The binder covers a surface of a DUF3168 domain-containing protein from Pseudomonadota where several strands lie between loops. Hydrophobic side chains line the strands, one loop is rich in proline, and others carry acidic residues. The binder is a nanobody, and both chains are numbered sequentially, without an antibody numbering scheme.

Target sequence: MSYAAAAALQMAVFRRLSTAPALAGVAVHDALPPSPPGLFVLIGPEEVRDASDQSGEGADHRLVISVISDAEGFLAAKTVSVAISDLLAGPMPTLSRGRLVRLSFDRAVARRIGEGAVRRIDLTFRARIEL

Starting binder sequence: QVQLVESGGGLVQAGGSLRLSCAASGFTISTSLSAWYRQAPGKEREWVAAISWSGGNKRYADSVKGRFTISRDNAKNTVYLQMNSLKPEDTAVYYCNVLPLGNDPDDDDYWGQGTQVTVSA

Predicted starting complex, target first:
């Protein structure tokens, strides 16, 4: 079982999202900043399971990426969420450790929080990493 | 240690005004959703107002819209509720509620102990 590529996956996702023209002007963070803007992306919790098989050592990762918005309604958050989904459906990034074999969308959950003061969309992605 | 301390409650005649404060310590409100709730005797706790971490979105219950204003001062780590044109129906214990933004959407919120507001006819 190996957690060895968890940091590599998070950094590759962070780099892809933070440098993408489609997300220009949208703050991307892997930790909550002291004074977040009204619309931002937070690369969030991850679950890792050993998935070694005939092809060698491997792990399955479940990564949550959150889009958080204080705008009236979901359009701003959904627009960013679509961009994230499109960017992560593209070519596999090169990891600093391990090889990313598959990265796929799993689900999205949209929530209204504080009687509509906040919109939050949690996007879950699954990754297969060979070590 | 996380602590929320409400102040500013008291007895006031109908039509009067009060300003409630909620001072936070042990965390910063600049990364949190802040809200006010109230509970009148014999009734369930009800939401009153909320303000986003940036201050860009403020929401009010219909019963207080136009009379109450929520605000925040990040430098003082404090949330406020300005209550104008008070009515006897506004009599309740008022609670500050803060939900930190974070990576885990299931993180617990924090509550103060409450401050009594009594509005006499």

Every structure and effect described here comes from computational prediction rather than measurement. Each round makes changes in the binder and compares the result with the best design so far, called the parent sequence.

The first round makes R59Y in CDR2, and the change is predicted to reduce affinity. Arg59 forms a salt bridge with the target's Glu72, hydrogen bonds to the backbone of Glu115 and lies against Gly116 and Ala117. Tyrosine keeps only the Ala117 contact and adds a backbone hydrogen bond to Asp70. A rigid, neutral ring seems less able to reach along these acidic loops, and the parent sequence stays.

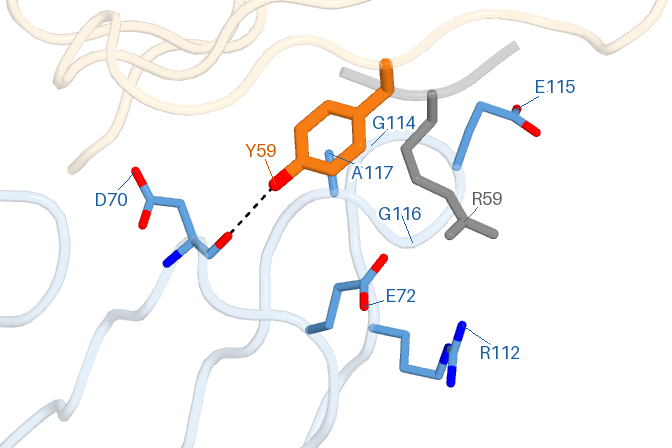
R59Y near the target's Asp70, Glu72 and Glu115, with the old side chain gray, the new one orange and target residues blue. Each close-up shows one of several predicted models, with close polar atoms joined by dashes; the discussion ignores those that don't recur across predictions.

Together, T31F in CDR1 and S54A and G56K in CDR2 render the binder less potent in the prediction. Thr31 rests on the target's Leu32, Pro34 and Pro36, Ser54 hydrogen bonds to Asp70, and Gly56 only grazes that aspartate. Alanine lacks the bonding hydroxyl, and phenylalanine may crowd the prolines, but the variant cannot be placed reliably, so the cause is uncertain. It is set aside.

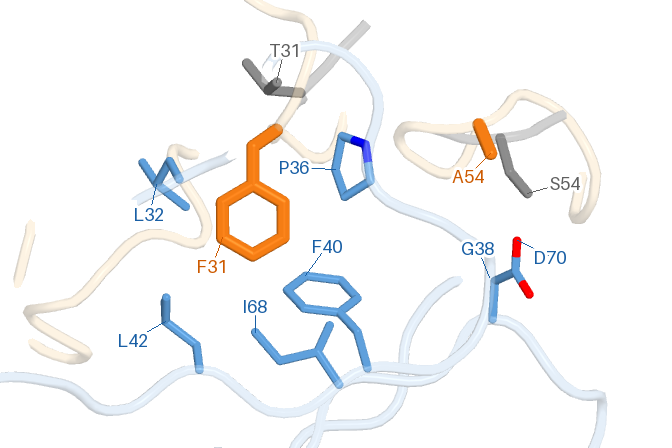
T31F and S54A with the target's Leu32, Pro36 and Asp70.

For L33N in CDR1, R59N in CDR2 and N103I in CDR3, the predicted outcome is essentially no change in affinity. Asn33 gives up most of leucine's packing on the target's Ile113 and Val118. Asn59 loses the salt bridge but still bonds to the Glu115 backbone. Ile103 keeps the target's Leu42 and Gly44, adds Pro45, and bonds to Arg120 through its own backbone. Gains and losses may cancel, and none of the changes is kept.

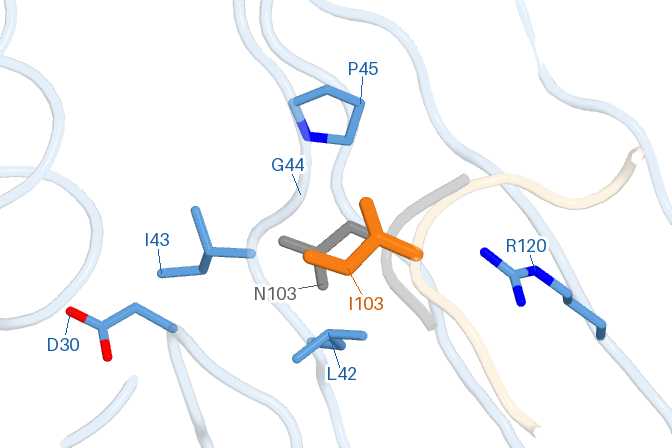
N103I with the target's Leu42, Gly44, Pro45 and Arg120.

With S52R and W53N in CDR2 and L101Y in CDR3, predicted binding suffers badly. In the parent sequence, Ser52 hydrogen bonds to the target's Asp70, Trp53 spreads over Pro36, Phe40, Ile68 and Val118, and Leu101 meets Leu32 and Phe40. The variant has no dependable bound structure and is dropped. Losing the broad ring while enlarging its neighbor is a plausible cause, though neither change is isolated.

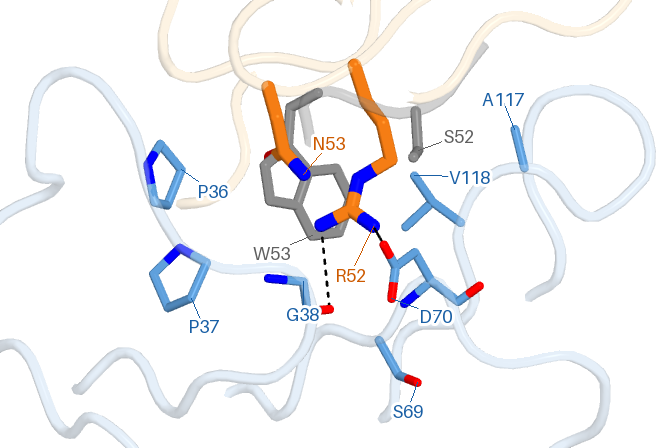
W53N and S52R with the target's Pro36, Pro37, Asp70 and Val118.

When W53Y goes into CDR2, predicted affinity rises. Tyrosine keeps most of tryptophan's packing, including the target's Phe40, Ile68 and Val118, while its hydrogen bonds move from the backbone of Pro36 and Pro37 to that of Gly38 and Asp70. The binder's framework residue Tyr37 also gains a hydrogen bond to the target's Glu115. A smaller ring with a polar group apparently sits better in this hydrophobic site edged by backbone. The variant becomes the parent sequence.

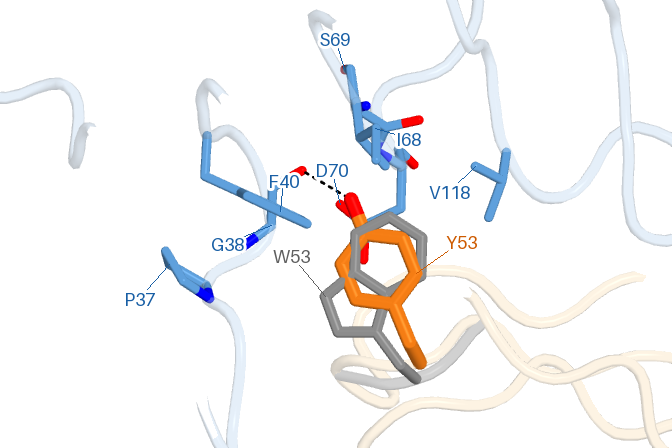
W53Y with the target's Gly38, Phe40, Ile68 and Asp70.

The CDR3 changes L101I, G102T and N103Y are, as a set, predicted to enhance affinity. Ile101 keeps the target's Leu32 and Ile68 but leaves Phe40, and Thr102 preserves glycine's backbone bond to Arg120. Tyr103 extends from Pro45 over Leu42 and Gly44 and bonds to the backbone of the target's Asp30. The β-branched residues at 101 and 102 may also stiffen the loop. All three are carried forward.

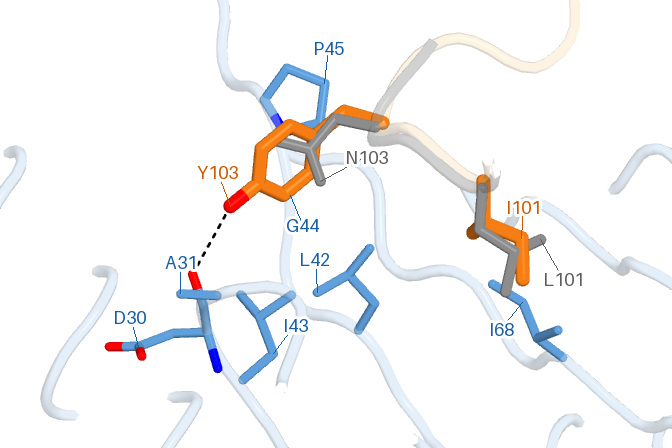
N103Y and L101I with the target's Asp30, Leu42, Gly44 and Ile68.

The reversion Y103N leaves the binder neither more nor less potent in the model. Asparagine loses the target's Asp30, Leu42 and Gly44, retaining Pro45 and the backbone bond to Arg120. Tyrosine's extra contacts therefore seem worth little, which points to position 101, 102 or both as the source of the preceding gain. Tyr103 remains in the parent sequence.

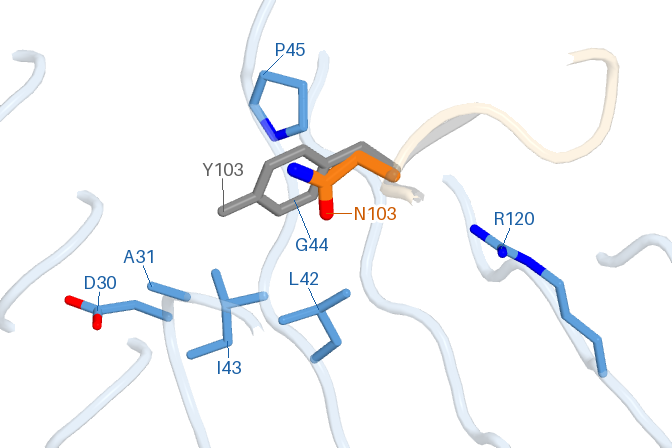
Y103N with the target's Asp30, Leu42, Pro45 and Arg120.

For S52L, N57R and R59Y, all in CDR2, the predicted outcome is a large loss of affinity. The original residues form a polar network: Ser52 bonds to the target's Asp70, Asn57 to Glu72 and the backbone of Asp70 and Ala117, and Arg59 to the Glu115 backbone. Disturbing all three probably undoes it, although the variant's position is too uncertain to show how. It is discarded.

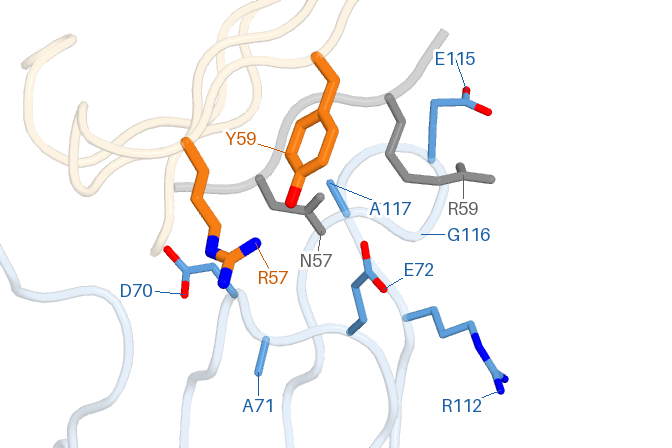
N57R and R59Y with the target's Asp70, Glu72, Glu115 and Ala117.

With S52I, G56D and R59K in the same loop, modelled binding suffers severely. Ile52 touches the target's Asp70 and Val118 but cannot replace serine's hydrogen bond. Asp56 finds no lasting partner and brings negative charge toward an acidic region. Lys59 keeps only Ala117, and the binder's Asn57 loses its bonds to Asp70 and Glu72. Keeping a positive charge at 59 does not rescue this combination, which is dropped.

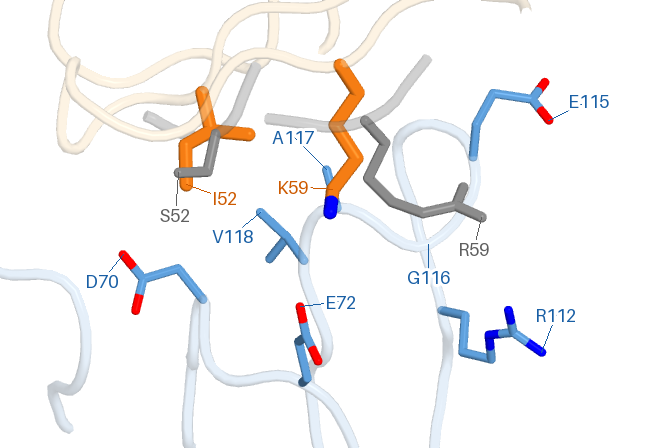
R59K and S52I with the target's Asp70, Glu115, Ala117 and Val118.

When S30I in CDR1, R59S in CDR2 and Y103Q in CDR3 go in together, predicted affinity falls sharply. Ile30 loses serine's bond to the backbone of the target's Pro34. Ser59 scarcely reaches Ala117, and both it and the binder's Tyr37 lose hold of Glu115. Gln103 leaves Pro45 but adds a backbone bond to the target's Ile43. The lost hydrogen bonds probably outweigh the new ones, and the parent sequence stands.

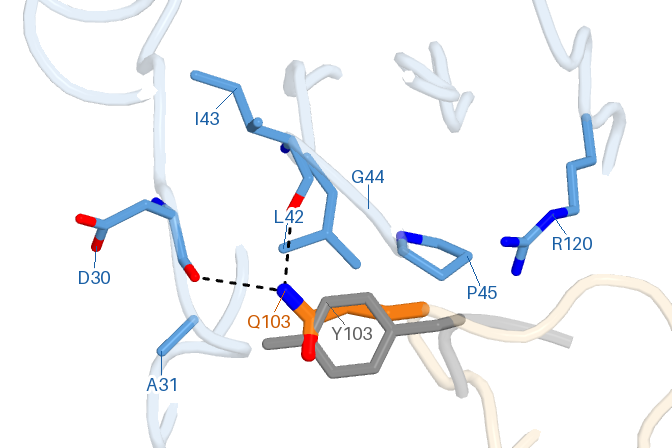
Y103Q with the target's Asp30, Leu42, Ile43 and Gly44.

The CDR2 set S52F, Y53R and G56S is predicted to reduce affinity greatly. Phenylalanine removes the hydroxyl that binds the target's Asp70, arginine puts a charge where a ring covered Phe40 and Val118, and serine replaces a glycine that hardly makes contact. The first two look the likelier causes, but no trustworthy complex emerges to confirm this. The set is not kept.

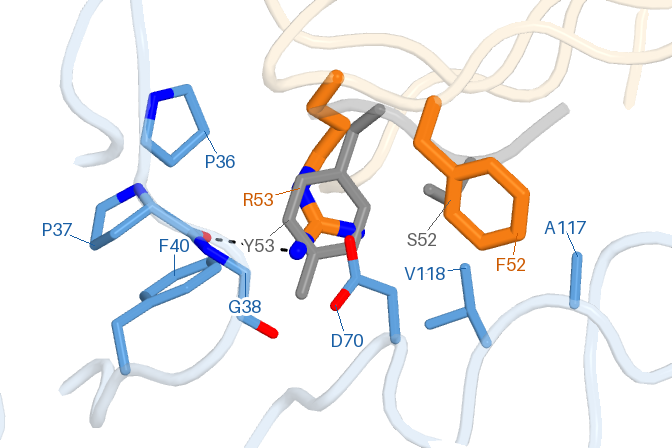
Y53R and S52F with the target's Phe40, Asp70 and Val118.

Y53W, G56F and N57K, again in CDR2, render the binder less potent by prediction. Trp53 covers much the same patch as tyrosine but exchanges bonds to the target's Gly38 and Asp70 for one to Pro37. Phe56 makes no steady contact. Lys57 merely leans on Asp70, without asparagine's hydrogen bonds, and the binder's Arg59 releases Glu115. Added bulk seems a poor substitute for these bonds, and the parent sequence is retained.

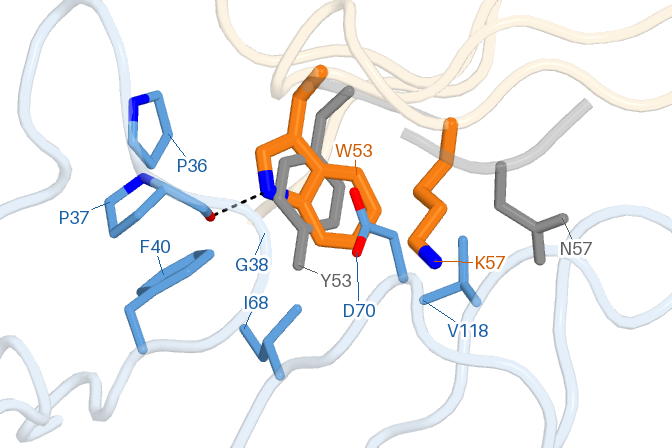
Y53W and N57K with the target's Pro37, Gly38, Phe40 and Asp70.

For L33I in CDR1, Y53H in CDR2 and Y103Q in CDR3, the predicted outcome is a gain of affinity. Ile33 matches leucine's contacts with the target's Ile113, Gly114 and Val118. His53 leaves Ile68 but still covers Pro36, Phe40 and Val118, bonding to the backbone of Pro37 and Gly38. Gln103 gives up Pro45 and the Arg120 bond while reaching the backbones of the target's Asp30 and Ile43. Both polar side chains appear well matched to exposed backbone, though no single change can be credited. This becomes the parent sequence.

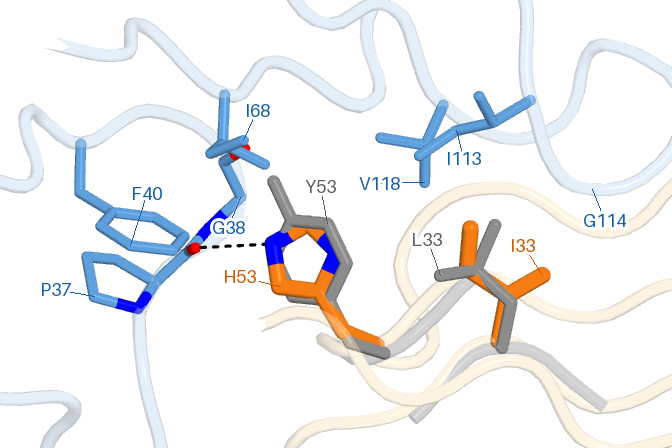
Y53H and L33I with the target's Pro37, Gly38, Ile113 and Val118.

With G56S in CDR2, predicted binding is essentially unaffected. Serine adds a hydrogen bond to the target's Asp70, which glycine only brushes. That aspartate already has several binder partners, so another may add little. Gly56 stays.

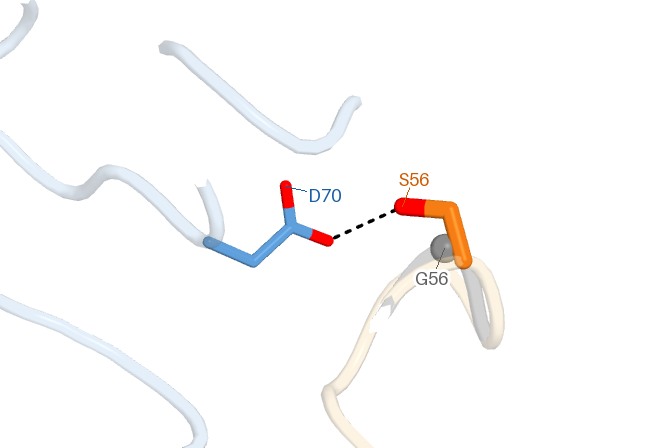
G56S with the target's Asp70.

When T102I goes into CDR3, predicted affinity holds. Isoleucine packs against the target's Leu32, Leu42 and Ile68, while the backbone bond to Arg120 passes to the binder's Ile101. That residue shifts from Ile68 to Phe40, which His53 no longer touches. The contacts seem to be redistributed with little net benefit, and Thr102 stays.

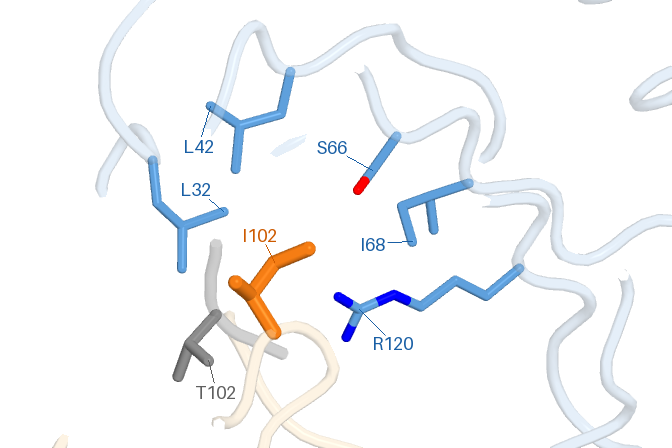
T102I with the target's Leu32, Leu42, Ile68 and Arg120.

T31A and I33M in CDR1, with I101Y in CDR3, are predicted to reduce affinity. Ala31 loses the target's Pro34, Met33 keeps isoleucine's partners, and Tyr101 adds Phe40 and Val118 to Ile68. Meanwhile the binder's Tyr37 loses Glu115. The longer side chains may shift the binder enough to break that framework contact, and the variant is set aside.

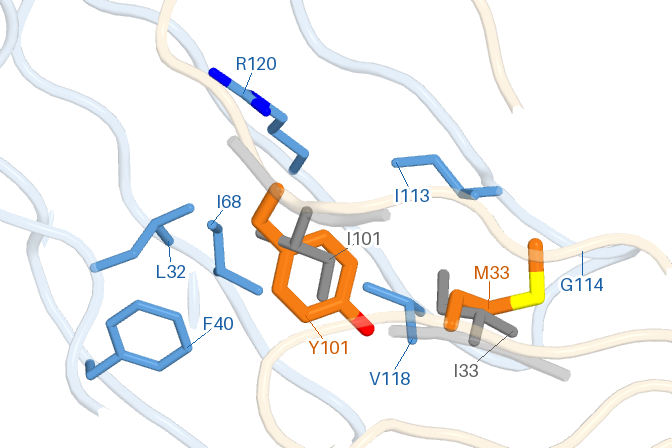
I101Y and I33M with the target's Phe40, Ile68, Ile113 and Val118.

I33Y in CDR1, with I101L and T102G in CDR3, renders the binder far less potent in the prediction. Tyr33 adds the target's Ala117, Leu101 adds Val118, and Gly102 keeps the backbone bond to Arg120, but the binder's Tyr37 again loses Glu115. These contacts hardly explain so large a drop. Crowding at 33 and a more flexible CDR3 are possible causes. The parent sequence is kept.

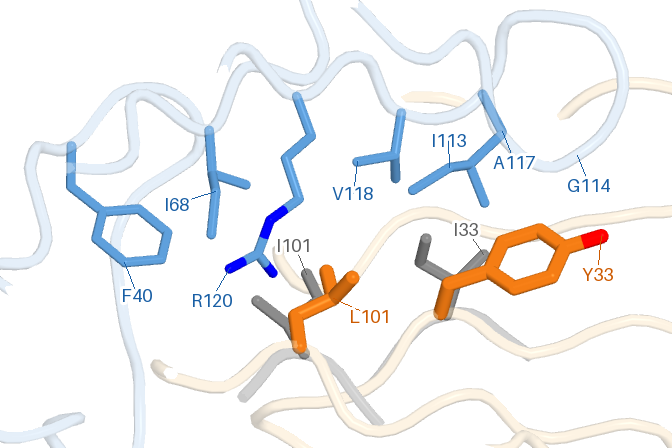
I33Y and I101L with the target's Ile68, Ile113, Ala117 and Val118.

The best design overall carries L33I, W53H, L101I, G102T and N103Q relative to the start. It is predicted to bind far better, and its interface is modelled with confidence.

Final binder sequence: QVQLVESGGGLVQAGGSLRLSCAASGFTISTSISAWYRQAPGKEREWVAAISHSGGNKRYADSVKGRFTISRDNAKNTVYLQMNSLKPEDTAVYYCNVLPITQDPDDDDYWGQGTQVTVSA

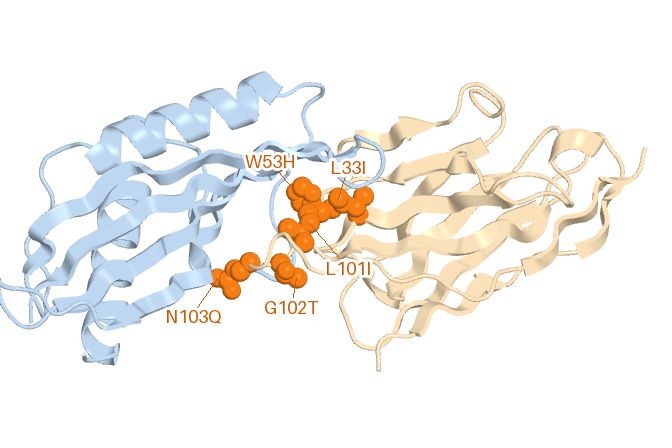
The final complex, with the target pale blue, the binder pale orange and the side chains that differ from the start as orange spheres.

Against this target, the predictions favor a modest ring with a polar group at binder position 53, histidine or tyrosine, to cover the target's Phe40 and Val118 and bond to the backbone around Gly38. They favor short polar side chains around the target's Asp70, supplied by the binder's Ser52, Ser54 and Asn57, and hydrogen bonds to Glu115 from the binder's Arg59 and Tyr37. In CDR1, the binder's Ser30 and Thr31 suit the proline-rich loop, and a branched aliphatic residue at 33 suits the target's Ile113 and Val118. In CDR3, the best designs pair isoleucine at 101, against the target's Ile68, with a β-branched residue at 102 and a backbone bond to Arg120. Positions 56 and 103 tolerate some variation.

The predictions disfavor tyrosine at 59 and, on evidence from combined changes, larger side chains at 52, long basic ones at 57, loss of the ring at 53, and tyrosine at 33 or 101. Extra packing does not by itself raise predicted affinity, so the safer changes are those that preserve the hydrogen bonds to the target's Asp70 and Glu115.